Interviewer: The target is phage protein GP46 from Bacteroidota, possibly a single domain of it: MRYLVIDAAMSGTGIRNKYEGGYINPEDLSLSLAIRQRLNAWLSKYENEHYNNFADDNIINELDQEGKEIALMIKSELMVVKIEYFSDARLTTEII

The starting nanobody, numbered sequentially along its chain, is: EVQLVESGGGLVQAGGSLRLSCVASGIYGAENWMAWYRQPPGNERDWVATIFQNWAVDADSVKGRFTVSRDNAKNTLYLQMNSLEPEDTATYYCWDNYGVIWGQGTLVTVSS

Backbone model:
């Protein structure tokens, strides 16, 4: 059983193993192109906020909600997986 | 034991609408995850839409046309399908985090 963490760490892929460590290439999980494109766009937007020192709470709230939505989409496609969402801006974890 | 029963399918013309229902019974755990999947004739089962707690996500292929919702008092999941296309023809299944087996599903046929 995979246990994944969705996060927006700079230089990451958006998806990492919780216990084994390491980032997973979304293509190796056979995720749909739509999810992979959503994930990449989200990572880029979140990276911009890293450079802005997470100064705008409204933008961060929207990005964290989008990140949780992406995590739920990944769980829905994979079905047999445990997923957490980790907010890089808030350093918080939510089980999805 | 959790039991899921889908209904509301039928034959509809392209451009039409249908509302599917999924009644869940039995004992639930703490998870608030329920989803719709579909299996087109001769194809693999595809994810359609998921509701979790009080928010939802849907597949790009149905975005803007299908809406998933839930009535927690009735333990019922709904799928409102608008602007139906022939490519939406499939057997539709609901599933939750405790679902061990798929139900029989409900057949939706969209004619051109």
């Amino acid at each position: 059983m995979r246990y994944l963490v969705i996060d927006a760490a700079m230089s990451g892929t958006g998806i990492r193993n919780k216990y084994e460590g390491g980032y997973i290439n979304p293509e190796d999980l056979s995720l749909s192109l739509a999810i992979r494109q959503r994930l990449n766009a989200w990572l880029s937007k979140y990276e911009n906020e890293h450079y802005n020192n997470f100064a705008d709470d409204n933008i961060i709230n929207e990005l964290d909600q989008e990140g949780k939505e992406i995590a739920l989409m990944i769980k829905s496609e994979l079905m047999v997986v445990k997923i957490e969402y980790f907010s890089d801006a808030r350093l918080t974890t939510e089980i999805i | 034991e959790v039991q899921l029963v889908e209904s509301g399918g039928g034959l509809v013309q392209a451009g039409g609408s249908l509302r599917l229902s999924c009644v869940a019974s039995g004992i639930y755990g703490a998870e608030n995850w329920m989803a719709w999947y579909r299996q087109p004739p001769g194809n693999e089962r595809d994810w359609v839409a998921t509701i979790f707690q009080n928010w939802a996500v849907d597949a790009d292929s149905v975005k803007g046309r299908f809406t998933v919702s839930r009535d927690n008092a009735k333990n019922t999941l709904y799928l409102q399908m608008n602007s139906l296309e022939p490519e939406d023809t499939a057997t539709y299944y609901c599933w939750d985090n405790y679902g061990v087996i798929w139900g029989q599903g409900t057949l939706v046929t969209v004619s051109s």

Designer: All structures here are predicted, and every verdict on binding is computed from their interfaces rather than measured.

Interviewer: What do V57I and W95Y do to the starting nanobody?

Designer: The variant ranks far lower. In the starting design, our reference, CDR2's Val57 rests against the target's helical Glu69, Leu72 and Met73, while CDR3's Trp95 meets its Met79. The variant has no reliable placement, so extra bulk at 57 and a smaller ring at 95 are both suspects.

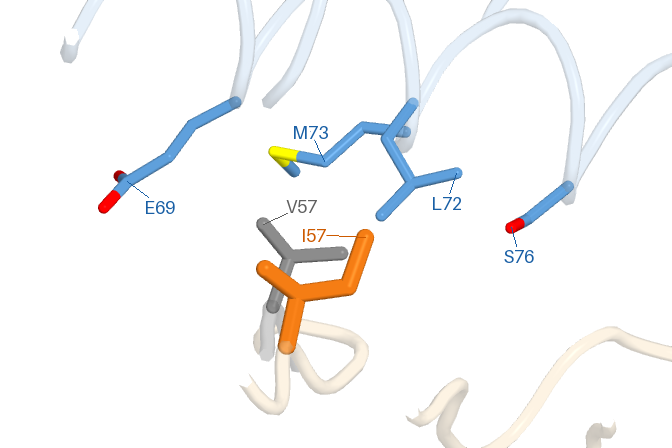
V57I beside target Glu69, Leu72 and Met73, with the old side chain gray, the new one orange and target residues blue. The close-ups each come from a single predicted structure, whose polar contacts are dashed; the description keeps to bonds found in a majority of the models.

Interviewer: And W55I with V57N?

Designer: They are expected to reduce affinity sharply. The binder's Trp55 lies across target Lys68, Glu69 and Leu72, next to Val57. Shrinking one and making the other polar plausibly weakens the hydrophobic cover over that helix, though no dependable pose emerges to show it.

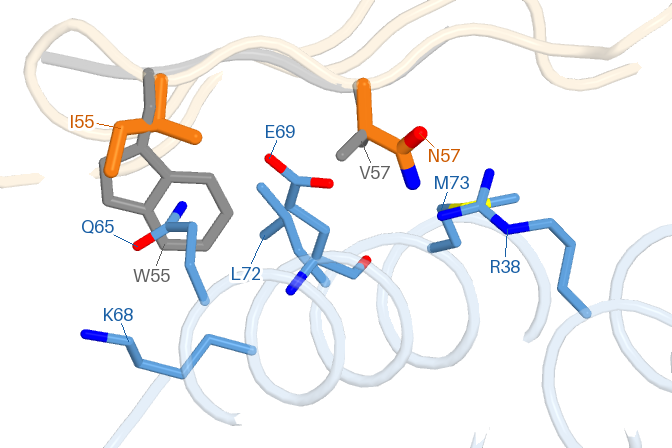
W55I and V57N laid onto the earlier pose, near target Lys68, Glu69, Leu72 and Met73.

Interviewer: How about T50V with N97K?

Designer: That pair comes out far behind in the prediction, with its position on the target unresolved. CDR2's Thr50 touches target Leu72 and hydrogen-bonds to Ser76; valine has a similar shape but lacks the hydroxyl. CDR3's Asn97 only grazes target Lys75, where a lysine could bring charge repulsion.

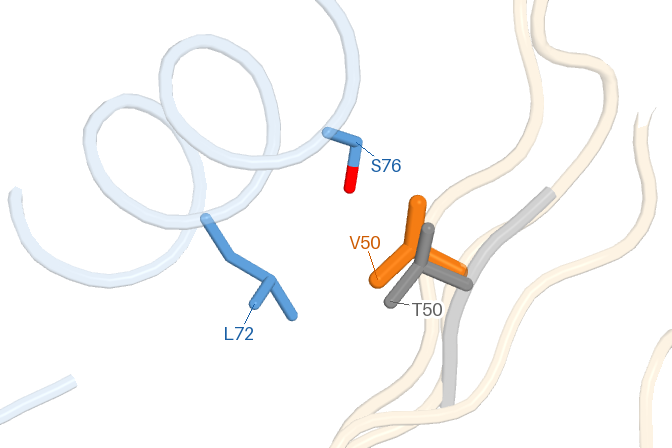
T50V laid onto the earlier pose, beside target Leu72 and Ser76.

Interviewer: What happens with T50N and W55L?

Designer: They give a much poorer predicted binder. Asparagine can hydrogen-bond, but its geometry may not suit target Ser76 as threonine's does. Leucine also offers the helix less surface than tryptophan. With the docking uncertain, neither explanation can be singled out.

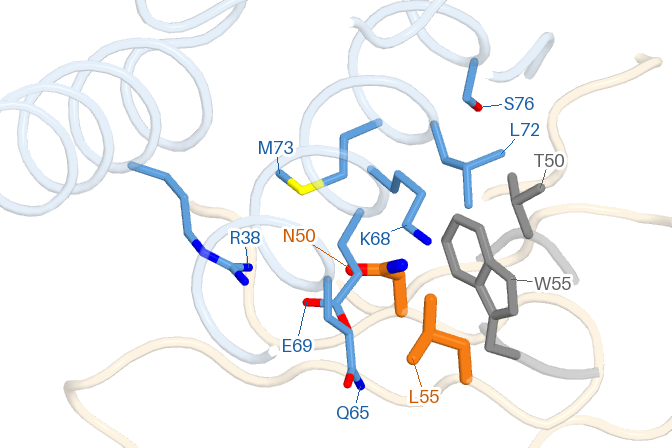
T50N and W55L with target Lys68, Glu69, Leu72 and Ser76.

Interviewer: What about N32D and W33F, in CDR1?

Designer: This variant ranks higher and becomes the reference. The binder's Trp33 contacts target Ser76, whereas Phe33 also reaches Leu72 and Lys75, suggesting that the smaller ring settles better against the helix. Position 32 has no lasting contact before or after, but the mutations arrive together, so the credit stays shared.

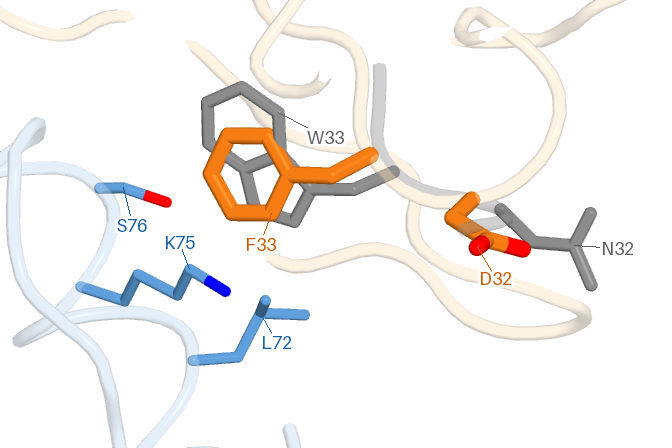
N32D and W33F with target Leu72, Lys75 and Ser76.

Interviewer: On that background, how do F52L and G99E fare?

Designer: They are expected to hurt badly. CDR2's Phe52 spans target Leu72 and Ile96, and here leucine retains only Leu72. CDR3's position 99 makes no consistent contact either way, although replacing glycine could restrict the loop's shape.

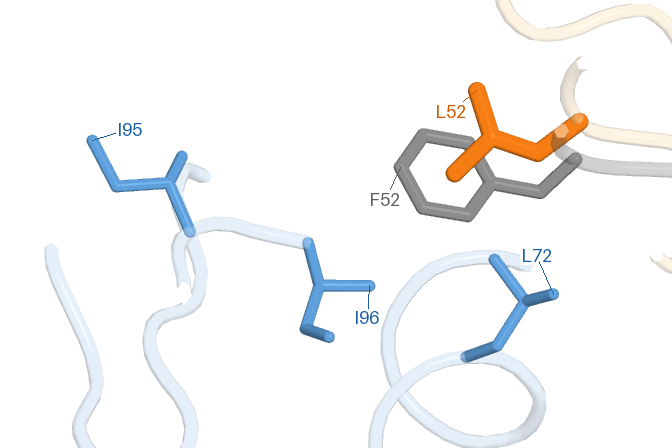
F52L beside target Leu72, Ile95 and Ile96.

Interviewer: And F33Y together with F52W?

Designer: The variant falls far behind in the prediction. The binder's Tyr33 keeps target Leu72 and Lys75 but loses Ser76, while Trp52 touches the same residues as phenylalanine. A salt bridge that the reference makes between framework Asp60 and target Arg38 also disappears, so the larger side chains may shift the whole fit.

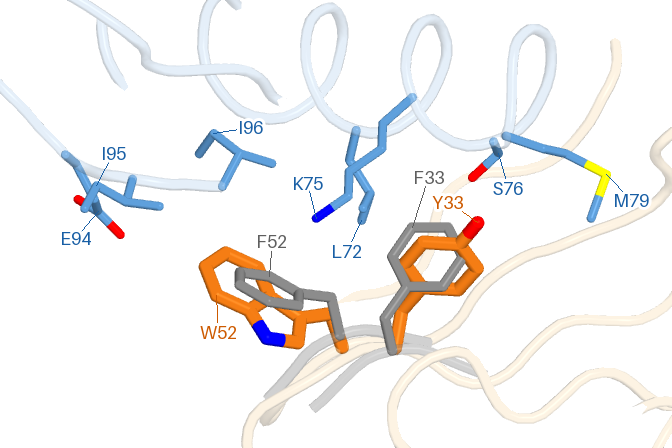
F33Y and F52W with target Leu72, Lys75, Ser76 and Ile96.

Interviewer: What comes of T50N with F52K?

Designer: It ranks much lower, without a trustworthy pose. The binder's Thr50 and Phe52 both lean on target Leu72. Lysine would put a charge against that hydrophobic surface, while asparagine could disturb the hydrogen bond to target Ser76.

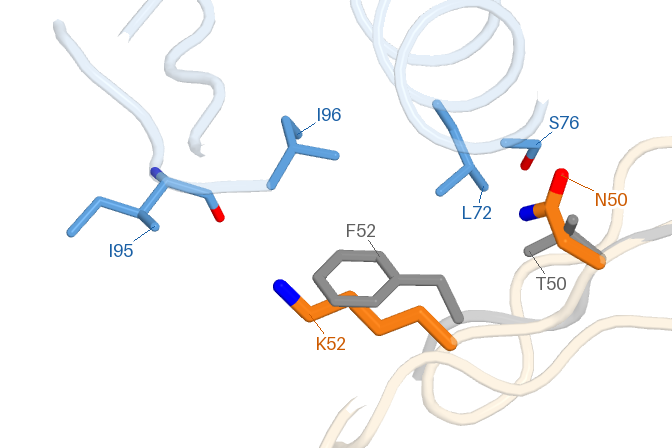
T50N and F52K laid onto the earlier pose, near target Leu72, Ser76 and Ile96.

Interviewer: How does F52W do alongside W55R?

Designer: The result is a poorer predicted binder. Trp52 keeps target Leu72 and Ile96 and adds Glu94. However, the reference's Trp55 covers target Lys68, Glu69, Leu72 and Ile96, whereas Arg55 merely brushes Gln65 and Leu72. Binder Asp60 again loses its salt bridge. The added contact apparently cannot offset those losses.

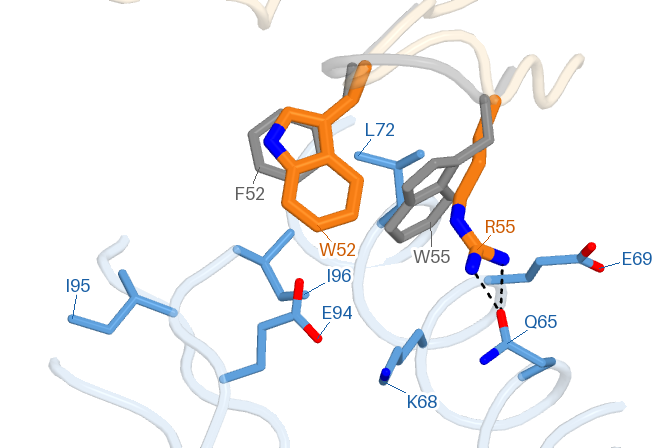
F52W and W55R with target Gln65, Lys68, Leu72, Glu94 and Ile96.

Interviewer: What about V57Y and N97R?

Designer: A large drop in affinity is expected, and the binder finds no convincing placement. Tyrosine may be too big for valine's spot against target Glu69, Leu72 and Met73. Arginine brings a positive charge where the binder's Asn97 skims target Lys75 and Met79.

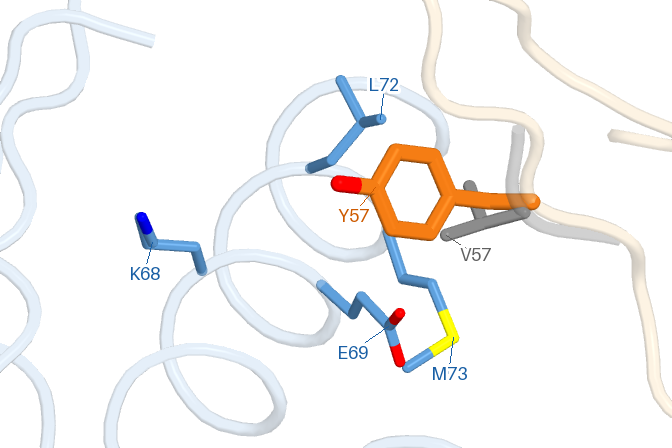
V57Y laid onto the earlier pose, beside target Glu69, Leu72 and Met73.

Interviewer: And T50E with N97Q?

Designer: These rank far below the reference, again with the pose in doubt. Glutamate puts a longer, charged side chain where the binder's Thr50 meets target Leu72 and Ser76. Glutamine at the fringe looks milder, but its share is unknown.

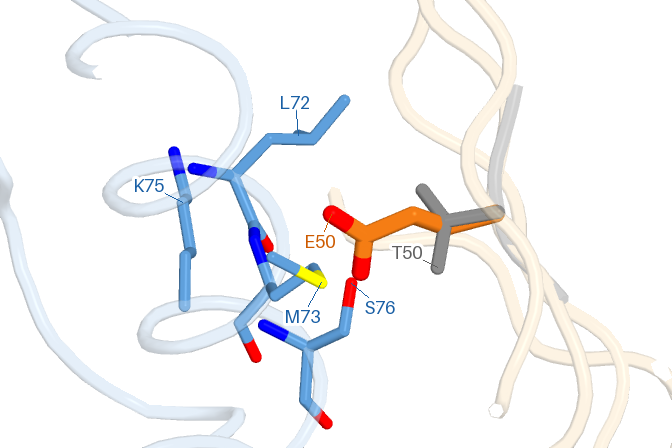
T50E laid onto the earlier pose, near target Leu72 and Ser76.

Interviewer: What do V57M and W95L do?

Designer: They are expected to hurt considerably. Both remain hydrophobic, yet no reliable complex forms in the model. Shape may matter: methionine is longer than the valine facing target Met73, and leucine lacks the broad ring lying against target Met79.

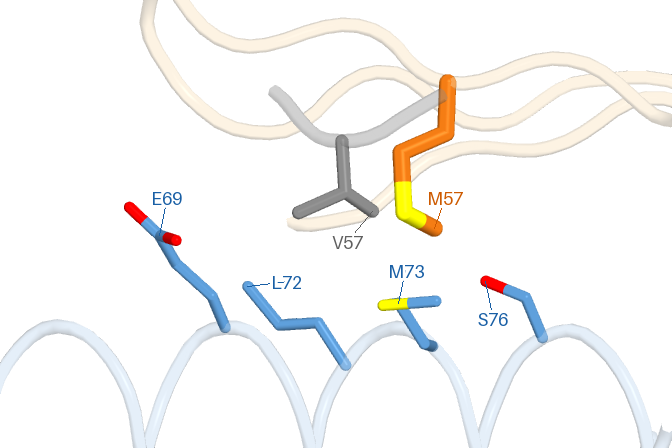
V57M beside target Glu69, Leu72 and Met73.

Interviewer: How about W55M with N97S?

Designer: This pair comes out ahead in the prediction and is carried forward as the new reference. The binder's Met55 keeps target Lys68, Glu69 and Leu72 but gives up Ile96, and Ser97 drops asparagine's faint contacts with target Lys75 and Met79. Flexible methionine may follow the helix more comfortably, but the contacts alone don't explain the gain or apportion it.

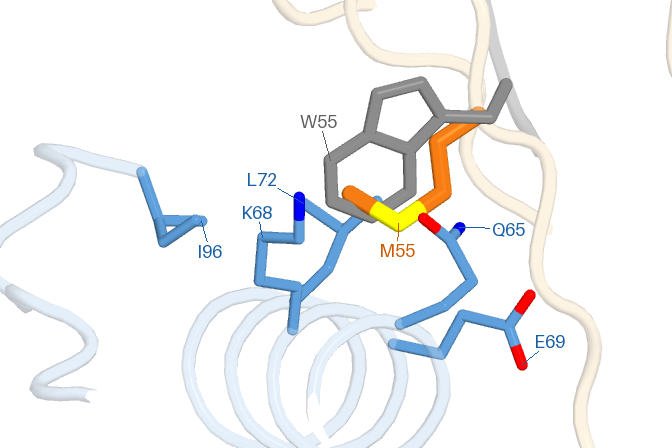
W55M with target Lys68, Glu69, Leu72 and Ile96.

Interviewer: From there, what do F52L and Q53E do?

Designer: The variant ranks lower. This time the binder's Leu52 keeps both target Leu72 and Ile96, so losing Ile96 is no general consequence of leucine. CDR2's position 53 loses its light touch on target Glu94, and binder Phe33 slips off target Ser76, which may contribute.

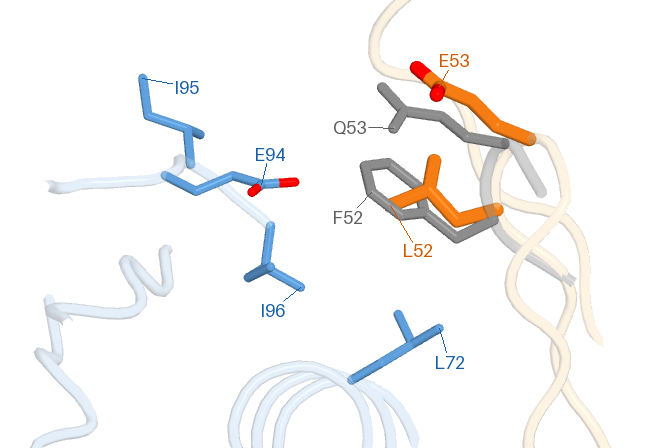
F52L and Q53E with target Leu72, Glu94 and Ile96.

Interviewer: And Q53E with V100D?

Designer: That makes a far poorer predicted binder. Glu53 now sits close to target Glu94, suggesting repulsion between negative charges. CDR3's position 100 has no regular contact before or after, but binder Phe33 loses target Leu72 and Ser76, so the disturbance seems to spread.

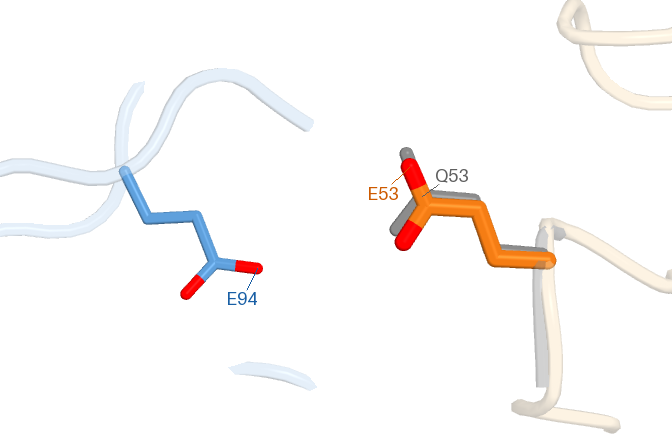
Q53E beside target Glu94.

Interviewer: What about F33E with F52L?

Designer: It ranks about level, so the reference stays. The binder's Glu33 gives up target Leu72 and Ser76 but stays against Lys75, now forming a salt bridge with it. Leu52 retains phenylalanine's partners. The charge pairing may compensate for the lost ring contacts.

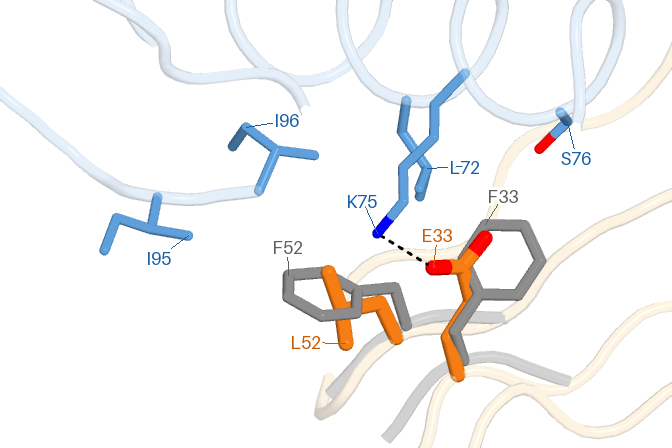
F33E and F52L with target Leu72, Lys75, Ser76 and Ile96.

Interviewer: And G29I with F52L?

Designer: They are expected to reduce affinity. CDR1's position 29 has no stable contact as either residue, and Leu52 still meets target Leu72 and Ile96. The contacts leave this decline unexplained.

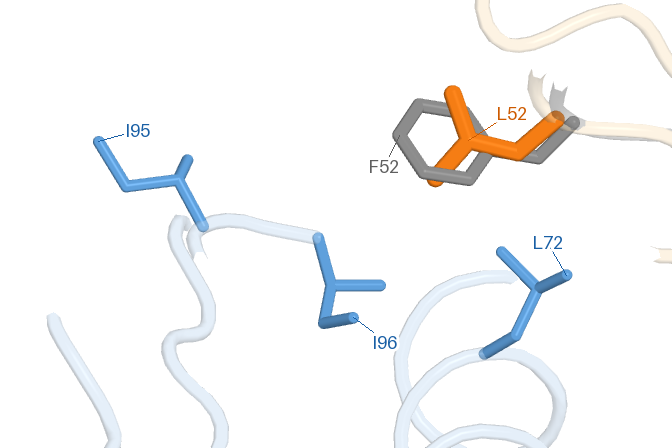
F52L with target Leu72, Ile95 and Ile96.

Interviewer: Which design stands best overall?

Designer: The one carrying N32D, W33F, W55M and N97S. It ranks far above the start, and its interface is predicted with confidence: EVQLVESGGGLVQAGGSLRLSCVASGIYGAEDFMAWYRQPPGNERDWVATIFQNMAVDADSVKGRFTVSRDNAKNTLYLQMNSLEPEDTATYYCWDSYGVIWGQGTLVTVSS

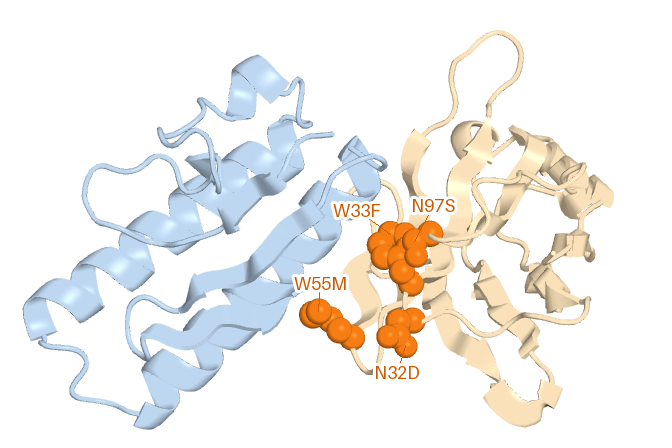
The whole final complex, with the target pale blue, the binder pale orange and side chains that differ from the start as orange spheres.

Interviewer: So what does this target want from a binder?

Designer: The predictions favor close, largely hydrophobic cover of the target helix around Leu72 and Ser76. On the binder, that means a modest aromatic ring at 33, threonine's hydroxyl at 50, phenylalanine at 52, flexible methionine at 55 and compact valine at 57. Glutamate at 33, paired with target Lys75, appears tolerable, and small Ser97 fits at the edge.

Around that core, the binder's Trp47 meets target Met73 and Ser76, and Tyr37 hydrogen-bonds to the Ser76 backbone. Tyr37, Trp95 and Trp102 gather around target Met79. Of these supporting residues, only Trp95 is ever varied.

The predictions argue against replacing binder Thr50, Val57 or Trp95, enlarging Phe52, adding positive charge at 52, 55 or 97, or placing an acid at 53 near target Glu94. Since every variant combines two mutations, these preferences remain inferences about the individual positions.